# Nanobody design against a YwqK family antitoxin

The target is a bacterial toxin-antitoxin system YwqK family antitoxin, or one domain of it: MEINKVYGTLDGSWTKWYADGKKEEEGKYKGGIKVGTWSRFSMAGTIVEEWNYDTKGRNLYEITYYDNGTVKEYRVFFSKTIQEYNVDGSIKGDKIPFN

The starting nanobody, numbered sequentially rather than by an antibody scheme: QVQLVESGGGLVQAGGSLRLSCAASGSTLSTKDVGWYRQAPGKQRELVAAIFPFDVPAYADSVKGRFTLSRDNAKNTVYLQMNSLKPEDTAVYYCNVLDRGDYWGQGTQVTVSS

Backbone model:
């Protein structure tokens, strides 16, 4: 019995939509691998999360946002640090290393 | 399509400095995530420095404290200032915009003699 499936290779822009037609998530594929900047949005159309992949598909950073659009948490995988922010945009404490 | 041209490489003694340039045409870099990569002979290309949203720079441990990214939007150019160069920094250096994928320029050779 053959279990192979016919797959389309994802290449180019990719978008996921809420039922009301607003964007939920968007980004780009190259050769089936996520690349570049990816974004996720609330149902109100505000950015919730942003992340990035390098040319080898490695995750470089993730940013989460407060409802007002300011940065809440900035996680940089490349340098292995996390910076938290207050809702007014000011730095909330020291950078935190992670593993 | 954005076109990127690397320049500023050369031969320098250990401890010296070089400034690399990544000049763009065909689109602006001001809203783009830009990374500097290097490839030494027989090794894979590696990311050494990048500038991320809100102009947040990040550096590989091997270059942290010695390399500094900057952006000049008027010239549509990103710079990599390389100080305290070591022979281990010898490589061809490339810049890229992260959403461009597999498009690479010729790069610029950096050679650090001991």
């Amino acid at each position: 019995m053959e279990i192979n499936k016919v797959y389309g290779t994802l290449d180019g822009s990719w978008t996921k939509w809420y039922a009301d037609g607003k964007k939920e998530e968007e980004g780009k594929y190259k050769g089936g691998i996520k690349v570049g900047t990816w974004s996720r949005f609330s149902m109100a159309g505000t950015i919730v999360e942003e992340w990035n992949y390098d040319t080898k598909g490695r995750n470089l950073y993730e940013i989460t946002y407060y409802d007002n659009g300011t940065v809440k948490e900035y996680r940089v995988f490349f340098s292995k640090t996390i910076q938290e922010y207050n809702v007014d945009g000011s730095i909330k404490g020291d950078k935190i290393p992670f593993n | 399509q954005v076109q990127l041209v690397e320049s500023g490489g050369g031969l320098v003694q250990a401890g010296g400095s070089l400034r690399l340039s990544c000049a763009a045409s065909g689109s602006t870099l001001s809203t783009k995530d830009v990374g500097w990569y290097r490839q030494a002979p027989g090794k894979q290309r590696e990311l050494v420095a990048a500038i991320f949203p809100f102009d947040v720079p990040a550096y590989a441990d091997s270059v942290k404290g010695r390399f500094t990214l900057s952006r000049d939007n008027a010239k549509n150019t990103v710079y990599l200032q390389m100080n305290s160069l070591k022979p281990e920094d010898t490589a061809v250096y490339y810049c890229n915009v992260l959403d461009r994928g597999d498009y690479w320029g010729q790069g610029t050779q950096v050679t650090v003699s001991s």

All structures and changes in binding here are computed predictions, not measurements.

1. Asp33Ala/Val56Tyr ranks far better than the starting nanobody. In the binder's CDR2, Val56 reaches only the target's Tyr74, whereas Tyr56 also covers Val76 and Gln83. In CDR1, Ala33 gives up a hydrogen bond to target Tyr61, while Asp99 in CDR3 gains one to target Asn52. The broad aromatic ring plausibly drives the gain, though it is not tested alone. This design becomes the parent, the best so far, on which further swaps are made.

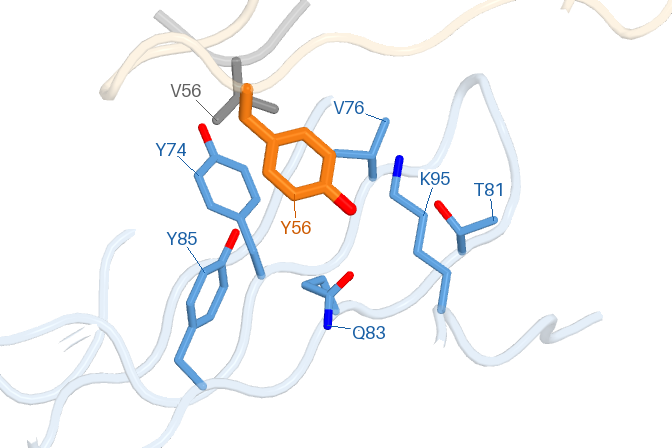
Val56Tyr near target Tyr74, Val76 and Gln83, with the old side chain gray, the new one orange and target residues blue. Dashes in these pictures mark polar contacts in a single prediction; only those that persist from model to model count as bonds in the text.

2. Phe54Leu/Tyr56Trp ranks about level with the parent, which is kept. Trp56 adds contact with target Lys95 and a hydrogen bond to Tyr85. Leu54, however, only grazes the target patch of Ile63, Tyr65, Val71 and Tyr74 that Phe54 covers. A gain and a loss may be cancelling.

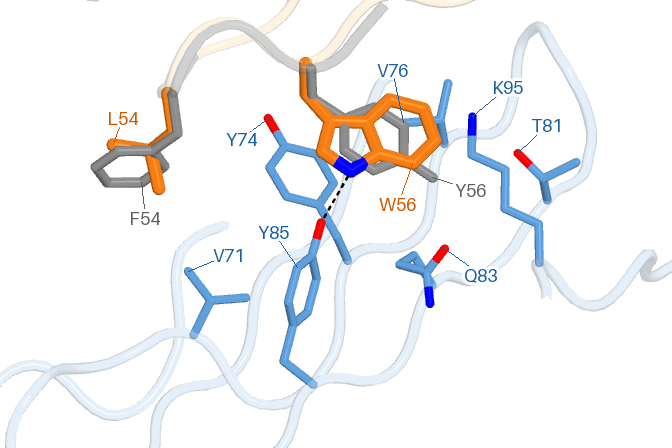
Tyr56Trp and Phe54Leu with target Val71, Tyr74, Tyr85 and Lys95.

3. With Phe52Leu/Pro53Lys/Gly101Asp, predicted affinity is higher. Lys53 keeps the backbone hydrogen bond to target Tyr74, lies along Tyr61 and Ile63, and forms a salt bridge with Glu50. In CDR3, Asp101 turns a faint contact with target Thr55 into a hydrogen bond and pairs with Lys56. Leu52 loses target Leu60 but retains Tyr61, Tyr74 and Val76. The two new charge pairs are a likely source of the gain, and all three swaps carry forward.

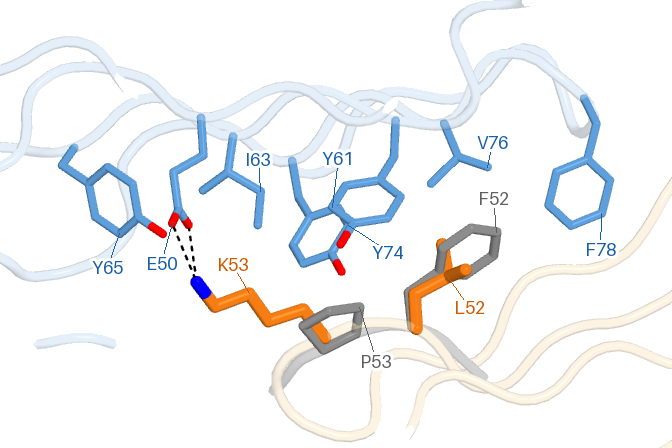
Phe52Leu and Pro53Lys among target Glu50, Tyr61, Ile63, Tyr74 and Val76.

4. Leu52Phe/Asp101Ser underperforms the parent in silico and is dropped. Phe52 keeps the leucine's contacts and adds target Phe78. Ser101 still hydrogen-bonds to target Thr55 but, being neutral, forms no salt bridge with Lys56. This suggests that the charge matters, although the ring at 52 may share the blame.

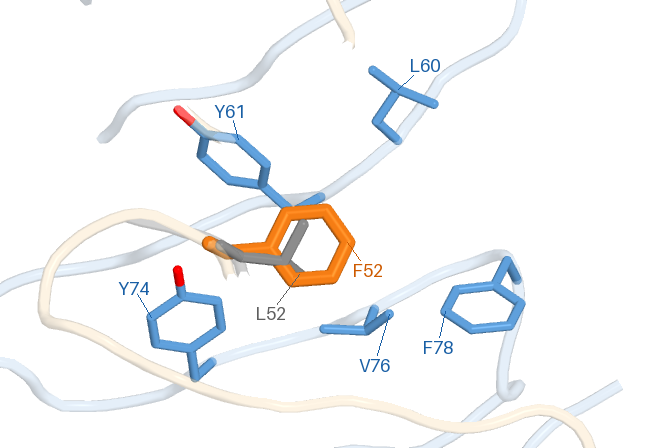
Leu52Phe beside target Tyr61, Tyr74, Val76 and Phe78.

5. Leu52Arg/Tyr56Leu ranks far worse, so the parent stays. The model finds no reliable placement for this binder, leaving no new contacts to read. Arginine brings a charge to a position that faces target Tyr61, Tyr74 and Val76, and leucine removes the ring at 56. Either could be costly.

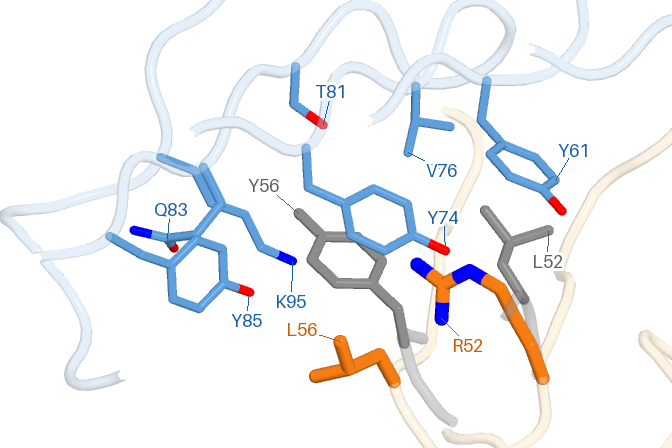
Leu52Arg and Tyr56Leu, laid onto the parent's pose, near target Tyr61, Tyr74, Val76 and Gln83.

6. Asp99Leu/Asp101Tyr is predicted to destabilize the complex and is set aside. Leu99 meets target Gly36, Asn52 and Leu60, where Asp99 only brushes Thr55. Tyr101 rests against target Asp54 and Thr55 but loses both the hydrogen bond and the salt bridge. The added nonpolar contact apparently fails to repay those polar interactions.

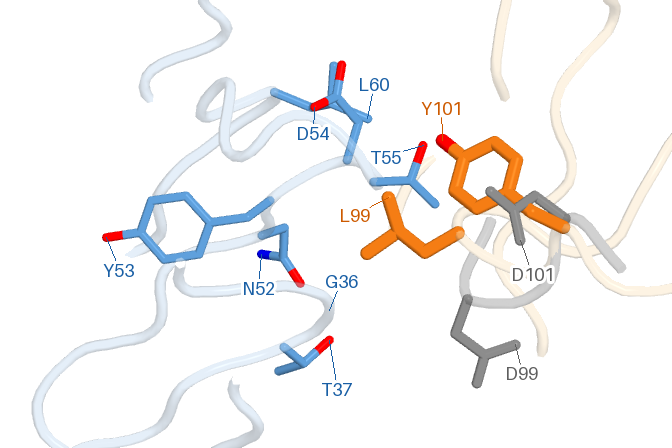
Asp101Tyr and Asp99Leu near target Gly36, Asn52, Asp54, Thr55 and Leu60, with the old binder laid onto the new pose.

7. For Leu52Val/Phe54Trp/Tyr56Gly, predicted affinity is far lower, and the parent is retained. No dependable binding arrangement emerges. Valine shortens one hydrophobic contact, tryptophan enlarges another, and glycine removes the side chain that covers target Tyr74, Val76 and Gln83. Their effects cannot be separated.

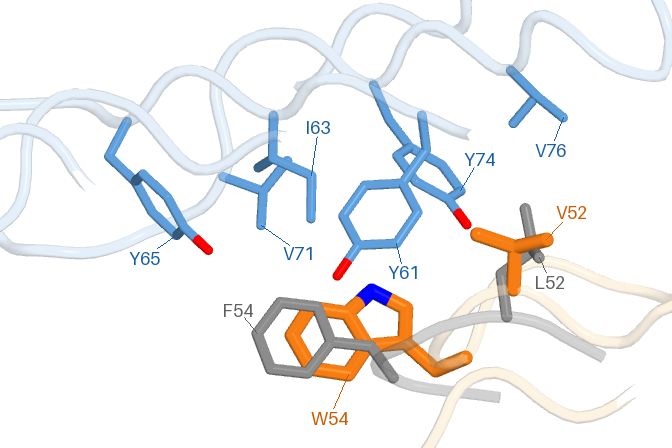
Phe54Trp and Leu52Val with target Tyr61, Ile63, Tyr65, Val71 and Val76.

8. Ala33Asp/Pro57Ile outperforms the parent in silico and replaces it. Ala33 has no lasting target contact, while the restored Asp33 sits against target Tyr61 and hydrogen-bonds to it. In CDR2, Ile57 makes a backbone hydrogen bond to target Lys95, which Pro57 scarcely reaches, perhaps because the backbone is freer without proline. Framework Ala60 also meets target Phe78. In hindsight, design 1 may have improved despite losing Asp33.

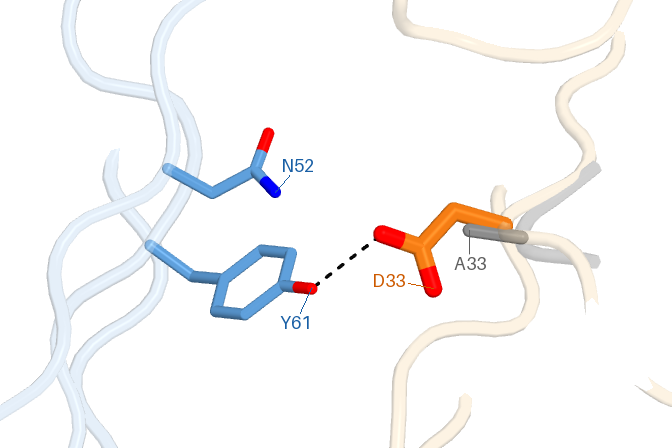
Ala33Asp beside target Asn52 and Tyr61.

9. Asp33Trp/Asp101His ranks far below the new parent and is discarded. Trp33 touches target Leu60 and Tyr61 without the hydrogen bond, and His101 leaves target Thr55 and Lys56. The binder's Leu52 and Lys53 also lose some packing, so the bulky indole may be displacing CDR2.

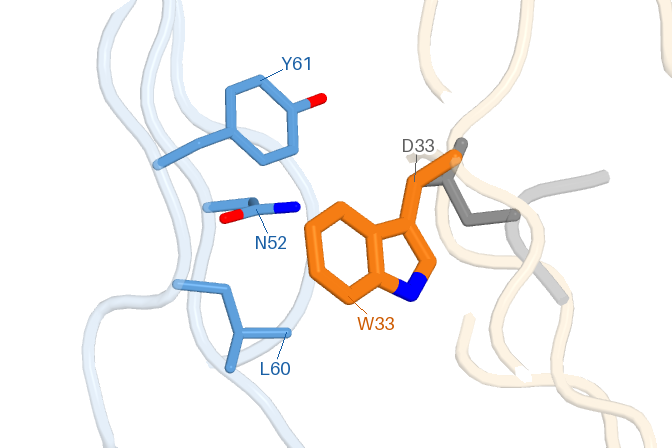
Asp33Trp near target Asn52, Leu60 and Tyr61.

10. Leu52Ile/Tyr56His is predicted to destabilize the complex greatly, and neither swap is kept. The parent's Tyr56 now spans target Tyr74, Val76, Gln83 and Lys95, but the smaller, more polar His56 holds only Tyr74. Ile52, branched close to the backbone, loses target Val76. The salt bridge from binder Asp101 also disappears, suggesting that a poor CDR2 fit is felt across the interface.

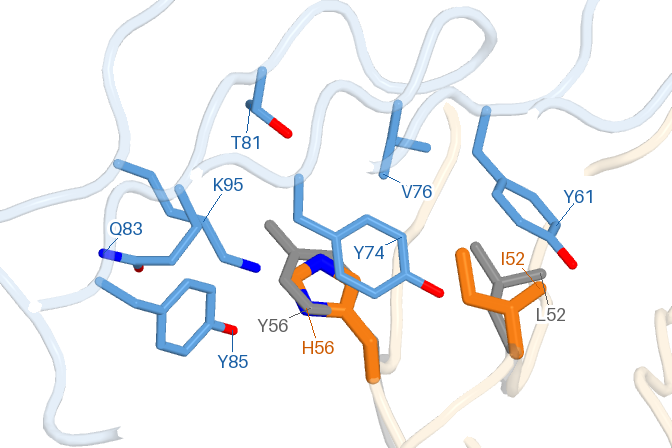
Tyr56His and Leu52Ile with target Tyr61, Tyr74, Val76, Gln83 and Lys95.

11. Phe54Ala/Ala58Pro/Tyr59Phe underperforms by a wide margin in silico, leaving the parent in place. Pro58 keeps the alanine's contacts with target Val76 and Phe78, and Phe59 remains as peripheral as the tyrosine. Ala54 abandons target Ile63, Tyr65 and Val71 and touches Tyr85 instead. Losing that hydrophobic cover is the likeliest cause, though proline may also strain the backbone.

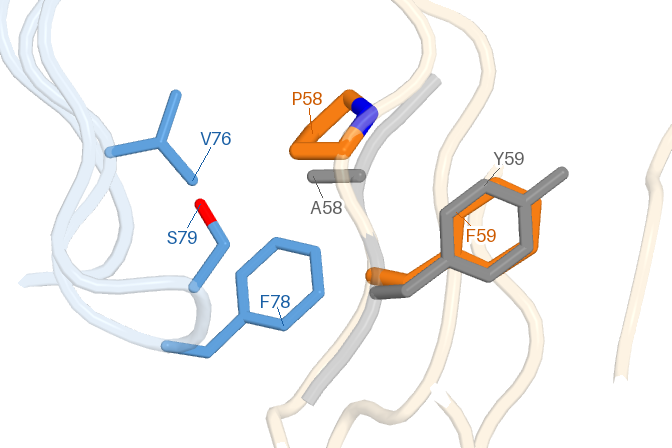
Ala58Pro and Tyr59Phe near target Val76, Phe78 and Ser79.

12. Predicted affinity is lower with Ala50Thr/Phe54His/Asp101Glu, so the parent stands. Thr50 meets target Phe78 just as alanine does. His54 hydrogen-bonds to target Tyr65 and contacts Val71 and Tyr74, but loses Ile63. Glu101 keeps the negative charge yet only skims target Thr55 and makes no salt bridge, which suggests that length matters here as well as charge.

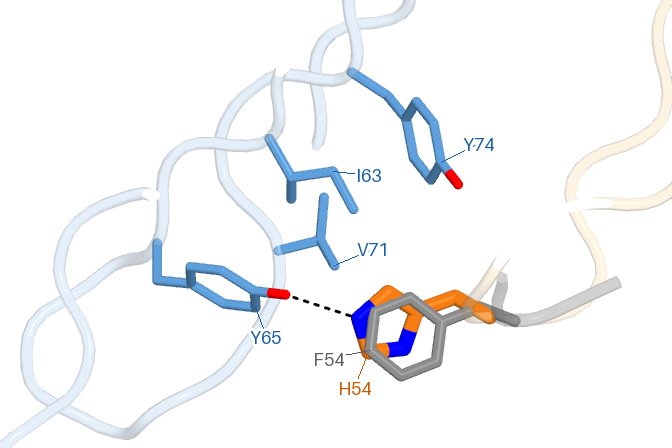
Phe54His among target Ile63, Tyr65, Val71 and Tyr74.

13. Lys53Ile/Phe54Trp/Ala58Leu ranks far worse and goes no further. Its position on the target cannot be modelled with confidence. Isoleucine cannot pair with target Glu50, and the other swaps add bulk where the parent already makes contact, so lost charge and crowding are both possible causes.

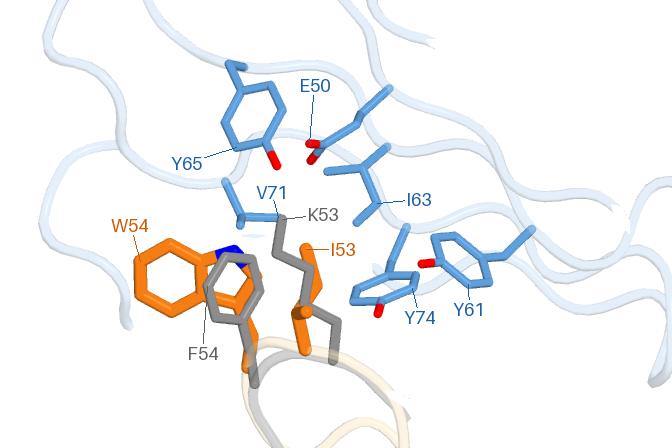
Lys53Ile and Phe54Trp with target Glu50, Tyr61, Ile63, Tyr65 and Val71.

14. Tyr56Thr/Tyr59His gives much lower predicted affinity, and the parent is unchanged. Thr56 reaches only target Tyr74, like the similarly sized valine of the starting nanobody. The binder's Ala50, Leu52 and Lys53 each lose a contact too. A new backbone hydrogen bond from His59 to target Ser79 evidently does not compensate.

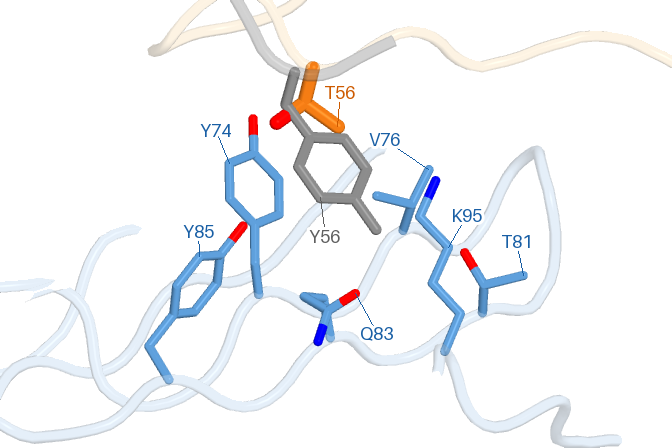
Tyr56Thr near target Tyr74, Val76, Gln83 and Lys95.

15. Tyr56Glu/Asp99Thr is predicted to destabilize the complex severely and is not kept. Glu56 gains a salt bridge with target Lys95 and still meets Tyr74, but uncovers Val76 and Gln83. Binder Lys53 slips off target Tyr61 and Ile63, while Thr99 stays marginal. A charge pair seems a poor substitute for the ring at 56.

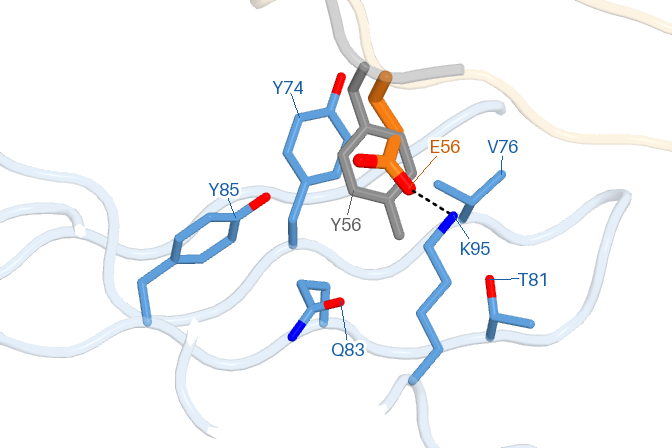
Tyr56Glu with target Tyr74, Val76, Gln83 and Lys95.

16. Lys53Met/Tyr56Ser/Tyr59Trp falls far behind the parent in silico and is dropped. No trustworthy complex is obtained, so any explanation rests on the old contacts. Methionine resembles lysine in length but offers target Glu50 no charge, and serine is probably too small to cover the surface beneath binder Tyr56.

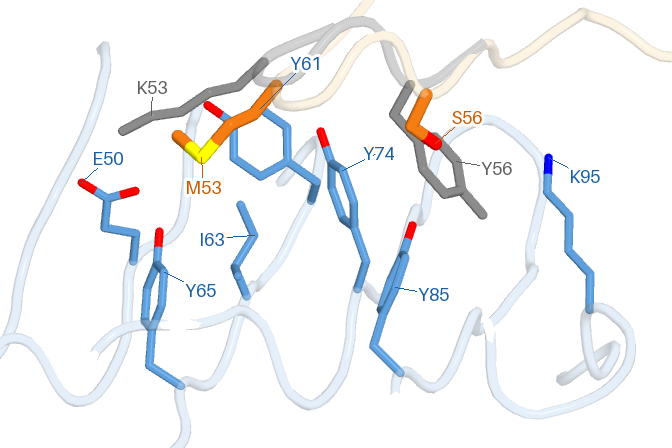
Lys53Met and Tyr56Ser near target Glu50, Tyr61, Tyr74 and Lys95.

17. Asp33Gln/Tyr59Gln/Asp99Ser leaves predicted affinity essentially unchanged, and the parent is kept. Gln33 preserves both the packing and the hydrogen bond with target Tyr61, implying that position 33 can do without a charge. Positions 59 and 99 make only glancing contact before and after, which fits their apparent tolerance.

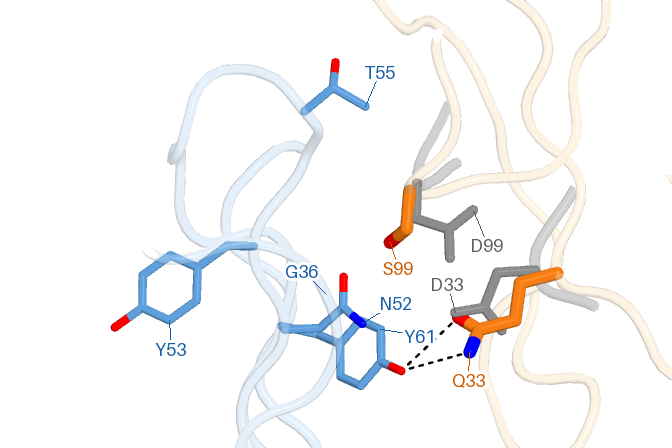
Asp33Gln and Asp99Ser near target Asn52, Thr55 and Tyr61.

18. Asp33Tyr/Ala58Arg/Asp101Ser ranks far worse and is discarded. The nanobody docks differently: Tyr33 moves to target Val71, Arg58 to Thr70, and Ser101 to a backbone hydrogen bond with Tyr74. Larger side chains at 33 and 58 may not fit the original arrangement, but the new contacts cannot show which swap causes the move.

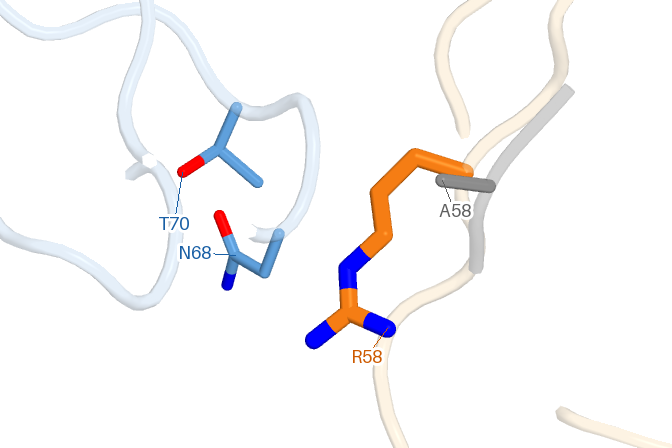
Ala58Arg near target Asn68 and Thr70, with the old binder laid onto the new pose.

The best overall is design 8, which ranks far better than the start and has a confidently predicted interface. Its net swaps are Phe52Leu/Pro53Lys/Val56Tyr/Pro57Ile/Gly101Asp.

Its sequence is: QVQLVESGGGLVQAGGSLRLSCAASGSTLSTKDVGWYRQAPGKQRELVAAILKFDYIAYADSVKGRFTLSRDNAKNTVYLQMNSLKPEDTAVYYCNVLDRDDYWGQGTQVTVSS

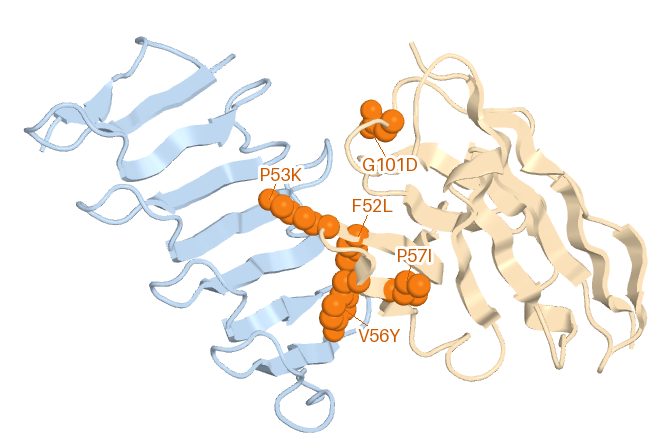
The final complex, with the target pale blue, the binder pale orange and the side chains that differ from the start as orange spheres.

The predictions favor a binder whose CDR2 covers the aromatic and aliphatic face of the target's strands. They favor a large aromatic residue at binder position 56, tyrosine or possibly tryptophan, over target Tyr74, Val76 and Gln83. Phe54 suits target Ile63, Tyr65 and Val71, and Leu52 suits target Tyr61, Tyr74 and Val76. Small alanines at binder positions 50, 58 and 60, together with Leu47, meet target Phe78.

Around this core, the favored polar contacts are binder Lys53 with target Glu50, binder Asp101 with target Thr55 and Lys56, and aspartate or glutamine at binder position 33 with target Tyr61. Binder Ile57 adds a backbone hydrogen bond to target Lys95, while positions 59 and 99 appear more forgiving.

The predictions argue against small or nonaromatic residues and histidine at 56, bulky rings at 33, long side chains at 58, and replacing Phe54, Lys53 or Asp101. Since every design combines swaps, these preferences are inferences from recurring patterns rather than isolated effects.